Designing a minibinder against a nuclear transport factor 2 family protein

This site asks a binder to cover hydrophobic side chains while also satisfying the polar groups around them. The target, a nuclear transport factor 2 family protein from Pseudomonadota, presents helices rich in phenylalanine, leucine and methionine, a strand with backbone groups open to hydrogen bonding, and a loop that mixes greasy and acidic residues.

Target sequence: MDSALSMFLAMALALAAPTSHAQEPDYFSHGMPDASPTEVYLQYAKAIHAADSPEAIFPYSPQPAAQVRASLAGMTPDQVEQALGFMRSLVPLRPEVLSETVDGDTATLEVRGALPGMLDGEPSPHRGTVTLVRMGGEWKISNQSFEEEG

The binder is a three-helix miniprotein of 72 residues.

Starting sequence: SPEAIARFYRANMTVDPASLVRIIRRHLEKLQEKLREDPGRAARYEADIAEVRAMLPVFEEVREEHERAQRQ

All structures and outcomes here are model predictions, and experiments might show something different. Each round edits the binder's parent sequence, meaning the best design so far, and is compared with it.

1. Ile23Val + Ile24Val shortens neighboring side chains in binder helix 2, where Ile23 rests on target Leu90 and Leu115, and Ile24 on target Phe86 and Met118. The modelled interface deteriorates, and the parent sequence stays. Val23 keeps its partners, while Val24 retains Met118 but loses Phe86. Removing methyl groups probably leaves this hydrophobic patch less well filled, though neither edit is tested alone.

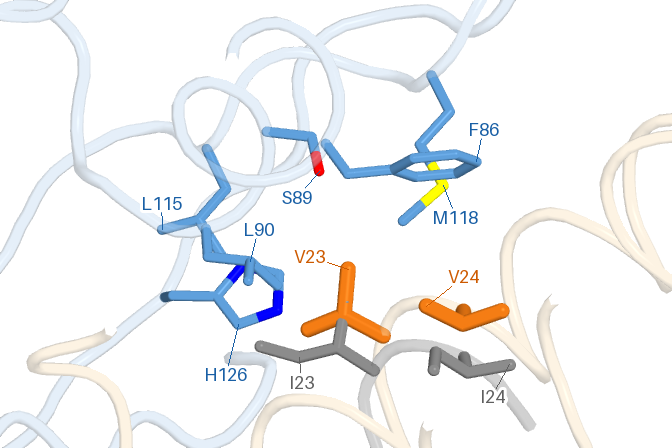
Ile23Val + Ile24Val near target Phe86, Leu90, Leu115 and Met118, with old side chains in gray, new ones in orange and target residues in blue. Here and below, any dashes link polar atoms that lie close in one sampled model; a bond that most other predictions lack is treated as absent in the text.

2. Asn12Ile + His27Thr replaces a helix 1 asparagine that hydrogen bonds to target Ser71 and a helix 2 histidine that touches target Met118 and bonds to its backbone. The variant ranks higher and becomes the parent sequence. Ile12 lies against target Phe58, with its backbone bonded to target Ser61, while Thr27 touches Met118 without the hydrogen bond. Covering the aromatic ring with a nonpolar side chain is a plausible source of the gain, but the credit belongs to the pair.

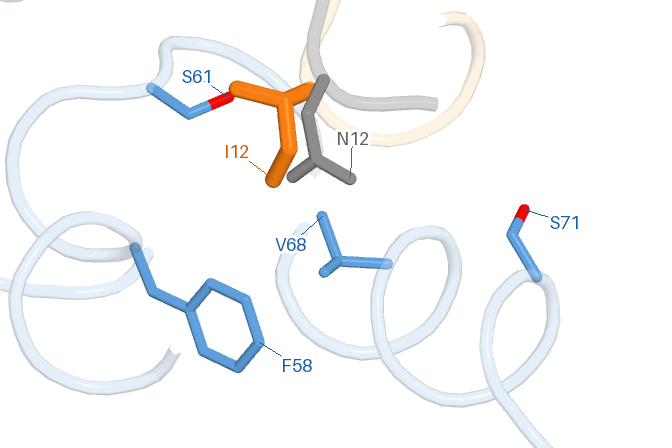
Asn12Ile among target Phe58, Ser61, Val68 and Ser71.

3. Met13His + Leu20Tyr + Thr27Ile alters the binder's first loop and helix 2. Met13 only grazes target Ser142, Leu20 sits against target Phe86 and Leu90, and Thr27 meets target Met118. The result scores far below the parent sequence and is dropped. His13 hydrogen bonds to target Gln63 and Ile27 stays on Met118, but Tyr20 keeps only Leu90. A bulky phenol may fit poorly where leucine reaches Phe86, although the other edits could contribute.

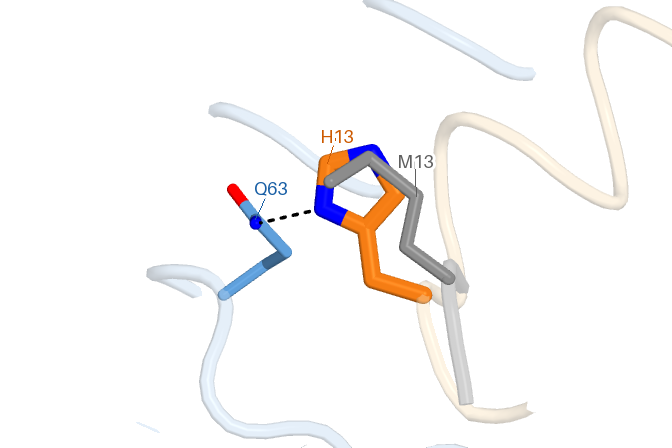
Met13His beside target Gln63.

4. Ile24Val + Phe59Leu trims Ile24, now only brushing target Phe86 and Met118, and Phe59 in helix 3, which leans on Phe86. Together they are expected to hurt, and neither is kept. Val24 does contact both target residues, but Leu59 scarcely reaches Phe86, and Arg7 and Tyr9 in binder helix 1 lose contacts. The cost may lie in those distant losses or in thinner packing around Phe86.

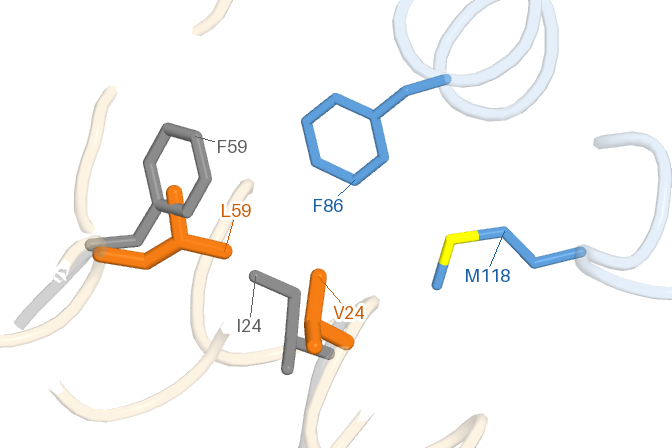
Ile24Val + Phe59Leu with target Phe86 and Met118.

5. Asp16Phe + Lys30Met + Leu31Ile changes the first loop and helix 2. Asp16 lies against target Ser145 and uses its backbone to bond to target Asn143 and Gln144. Lys30 hydrogen bonds to target Ser124 and forms a salt bridge with target Glu148, while Leu31 skims target Leu119. The combination is predicted to be severely damaging and is discarded. The variant cannot be placed reliably on the target, so its contacts are unknown. Putting hydrophobic groups in place of charges that face polar surface is one possible cause.

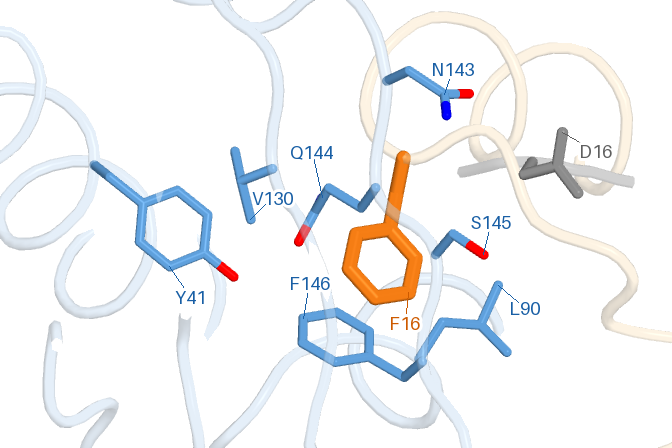
Asp16Phe, overlaid on the earlier design's pose, near target Asn143, Gln144, Ser145 and Phe146.

6. Lys34Ala removes a long, charged helix 2 side chain that has only glancing contact with target Gly121. The variant ranks about level with the parent sequence, which is retained. Ala34 has no lasting contact with the target, and the lysine seems to contribute little at this stage.

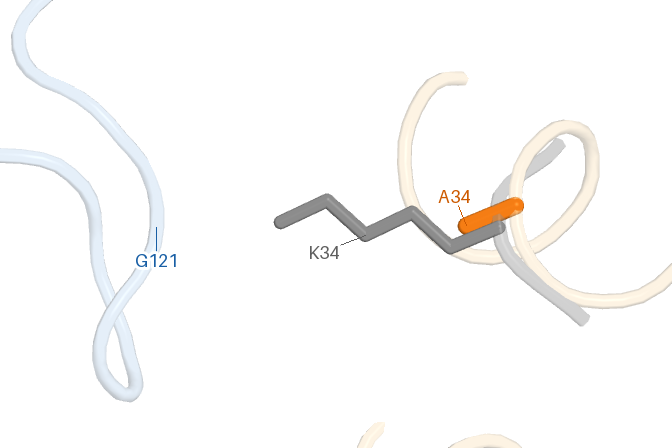
Lys34Ala beside target Gly121.

7. Arg7Ile + Thr27Leu makes two polar positions hydrophobic. Arg7 in helix 1 hydrogen bonds to the backbone of target Ser71 and Ala73 and lies along target Met75, while Thr27 touches target Met118. The modelled interface deteriorates sharply, so the edits are left behind. The binder shifts, with Ile7 against Ser71 and Leu27 against Met118 and target Leu119, and binder Ser1 and Ile5 lose contacts. Isoleucine cannot reproduce arginine's side-chain hydrogen bonds, which may help position helix 1, but Leu27 could also drive the shift.

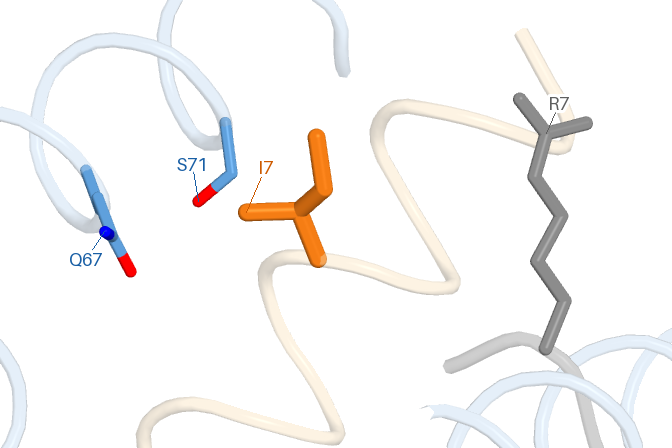
Arg7Ile near target Gln67 and Ser71, with the old binder overlaid on the new pose.

8. Lys30Arg + Arg44Asp concerns Lys30, which bonds to target Ser124 and Glu148, and Arg44 in helix 3, which pairs with target Asp120. The change is predicted to be tolerated, without a gain, and is not adopted. Arg30 forms salt bridges with both Asp120 and Glu148, while Asp44 has no stable target partner. The new arginine may stand in for the old one, or the original bridge may matter little.

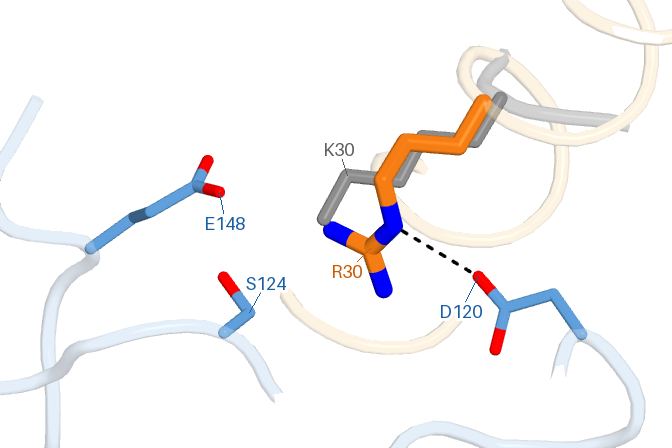
Lys30Arg with target Asp120, Ser124 and Glu148.

9. Ala4Met + Ile12Thr + Thr14Asn spans helix 1 and the following loop. Ala4 touches target Gln79, Ile12 meets target Phe58 and Ser61, and Thr14 rests on target Ile141 while pairing backbone to backbone with target Gln144. The ranking hardly moves, and the parent sequence stands. Met4 additionally reaches target Met75, and Thr12 and Asn14 preserve the earlier contacts. The hydrogen bonds at these two positions use the binder's backbone, which probably explains some of the tolerance.

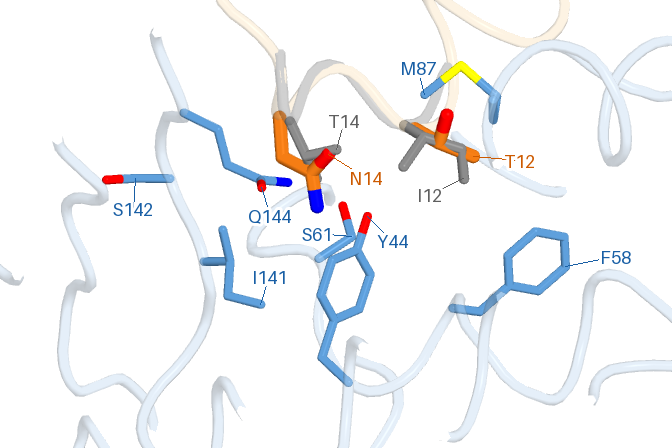
Ile12Thr + Thr14Asn near target Phe58, Ser61, Ile141 and Gln144.

10. Arg44Met, on its own, replaces the helix 3 partner of target Asp120. It scores about the same as the parent sequence and is not carried forward. Met44 makes no persistent target contact. Together with round 8, this suggests that the salt bridge is dispensable, perhaps because water competes well for both charges.

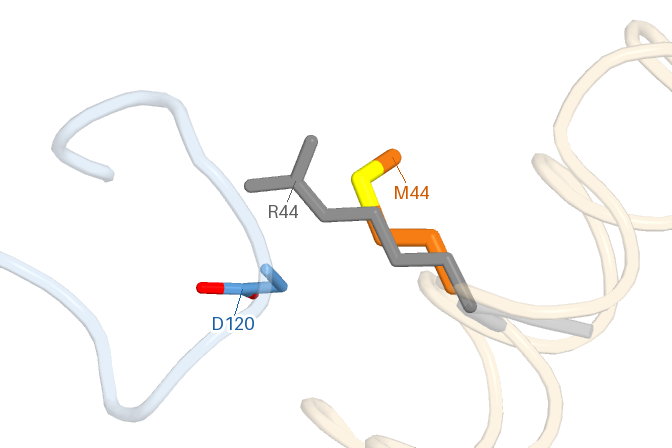
Arg44Met beside target Asp120.

11. Val52Leu lengthens a helix 3 side chain that only just reaches target Leu119. The modelled interface improves, and Leu52 enters the parent sequence. It now sits against Leu119, and the extra carbon probably fills space beside the target loop. Elsewhere, binder Ile23 gains target Met118, and binder Lys34 bonds to target Glu122 and the backbone of target Asp120, although binder Asp16 and Lys30 lose bonds to target Asn143 and Ser124, respectively.

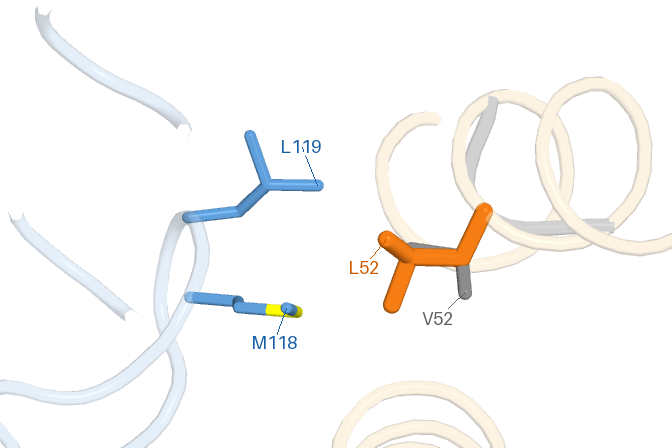
Val52Leu with target Met118 and Leu119.

12. Met13Gly + Thr27Asn + Met55Leu changes Met13, which has no consistent target partner, Thr27 on target Met118, and Met55 of helix 3 on target Phe86. The set is predicted to be advantageous, and all three edits are kept. Gly13 lightly brushes target Met87, Leu55 stays on Phe86, and Asn27 touches Met118 while hydrogen bonding to its backbone, as the original histidine does. Binder Ile24 also settles against Phe86. The restored bond and closer packing may both help, but their shares cannot be separated.

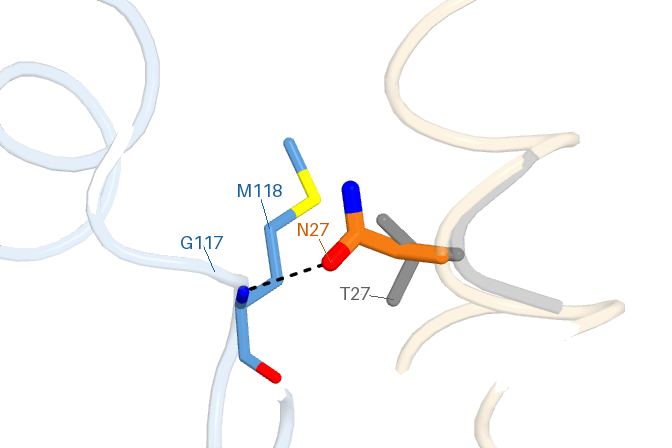
Thr27Asn beside target Gly117 and Met118.

13. Phe59Met exchanges the helix 3 ring that contacts target Phe86 for a flexible thioether. The modelled interface is about as good as before, and the parent sequence is unchanged. Met59 no longer holds a target contact, while binder Phe8 picks up target Leu84. The aromatic contact therefore appears optional, and its loss alone is unlikely to explain round 4.

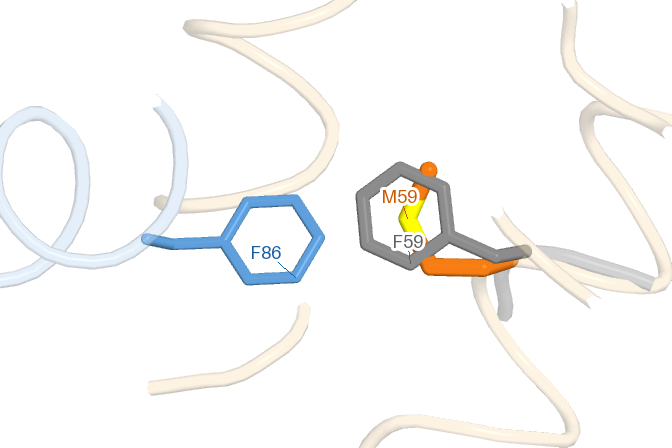
Phe59Met beside target Phe86.

14. Arg7Leu + Ser19Gln replaces two hydrogen bond donors. Arg7 bonds to the backbone of target Ser71 and Ala73 and touches target Met75, and Ser19 in helix 2 bonds to target Ser145 and the backbone of target Phe146. The variant ranks far lower and is set aside. Leu7 touches Ser71 and Met75, and Gln19 touches Ser145 and Phe146, but the hydrogen bonds at both positions vanish. Simple contact seems a poor substitute for them, though either edit could dominate.

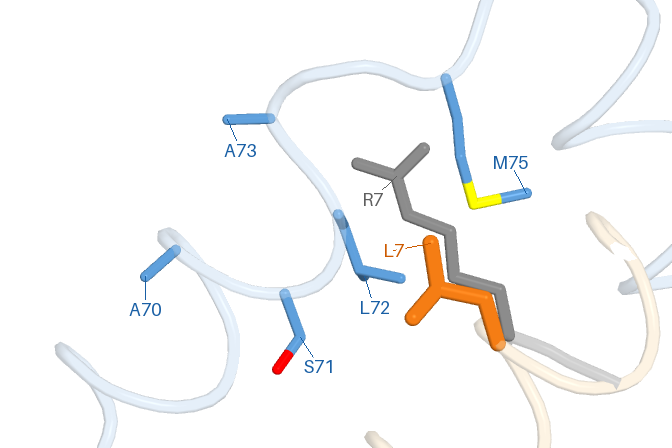
Arg7Leu among target Ser71, Leu72, Ala73 and Met75.

15. Asp16Tyr + Ile24Val + Asn27Gln alters Asp16, on target Gln144 and Ser145, Ile24, on target Phe86 and Met118, and Asn27, bonded to the Met118 backbone. These edits are expected to hurt considerably, and none is retained. Tyr16 keeps the backbone pairing with Gln144 but trades Ser145 for target Asn143, and binder Ser19 loses its bond to Ser145. Val24 keeps its partners, while Gln27 touches Met118 without bonding. Disturbed polar geometry at the target's strand and loop is a likely explanation.

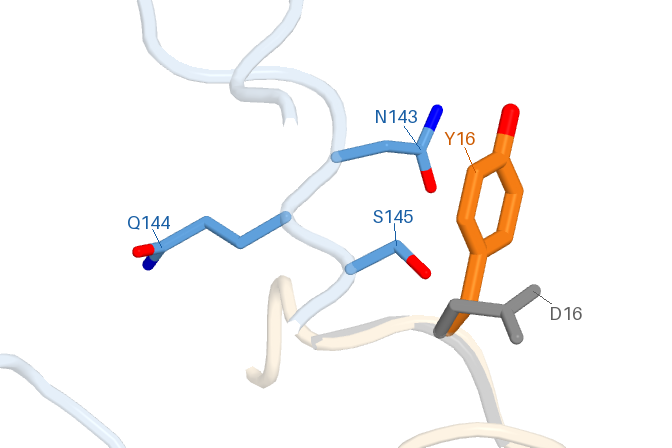
Asp16Tyr with target Asn143, Gln144 and Ser145.

16. Ala4His enlarges a helix 1 residue that touches target Gln79. It scores roughly level with the parent sequence, which stays in place. His4 reaches target Met75 as well as Gln79, as methionine does in round 9, suggesting that extra contact at this edge adds little.

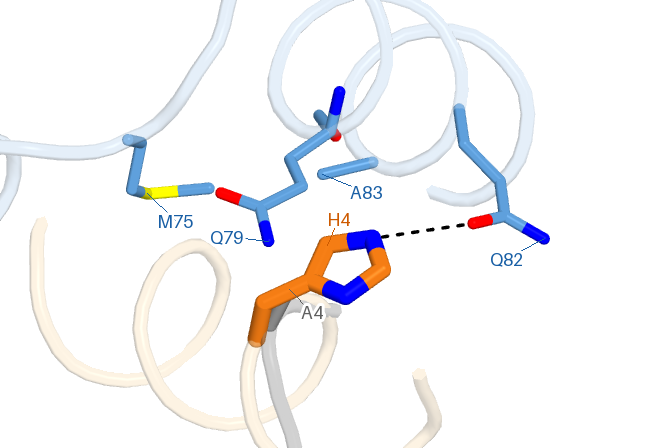
Ala4His near target Met75, Gln79, Gln82 and Ala83.

The best design overall comes from round 12 and ranks far higher than the start, with a confidently predicted interface. It carries Asn12Ile + Met13Gly + His27Asn + Val52Leu + Met55Leu.

Final sequence: SPEAIARFYRAIGTVDPASLVRIIRRNLEKLQEKLREDPGRAARYEADIAELRALLPVFEEVREEHERAQRQ

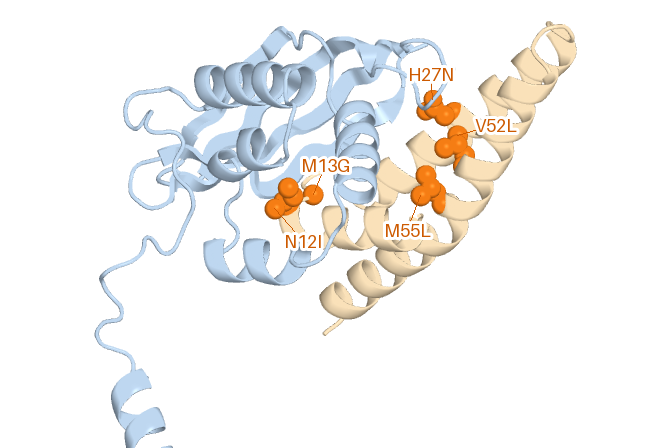
The final complex, with the target in pale blue, the binder in pale orange and side chains that differ from the start as orange spheres.

The predictions favor a binder with well-fitted hydrophobic side chains over the target's helices and loop. Binder Phe8 and Ile12 cover the region around target Phe58, Leu72 and Met87, although threonine is tolerated at position 12 in combination. Binder Leu20, Ile23, Ile24 and Leu55 cover target Phe86, Leu90, Leu115 and Met118. Leucine at binder position 52, against target Leu119, is the only improvement traced to a single edit.

Around this core, the predictions favor polar side chains that reach the target's backbone: binder Arg7 for Ser71 and Ala73, Ser19 for Phe146, and Asn27 for Met118. Binder positions 14 and 16 pair through their own backbone with target Gln144, and either lysine or arginine at position 30 meets target Glu148. Binder positions 4 and 44 are permissive, and position 59 accepts methionine.

The changes to avoid in the binder, all inferred from combined edits, are aliphatic residues at 7, aromatics at 16, glutamine at 19, tyrosine at 20, valine at 24, and isoleucine, leucine or glutamine at 27. Most of the largest predicted losses accompany the removal of side-chain hydrogen bonds, even where the replacement still touches the target.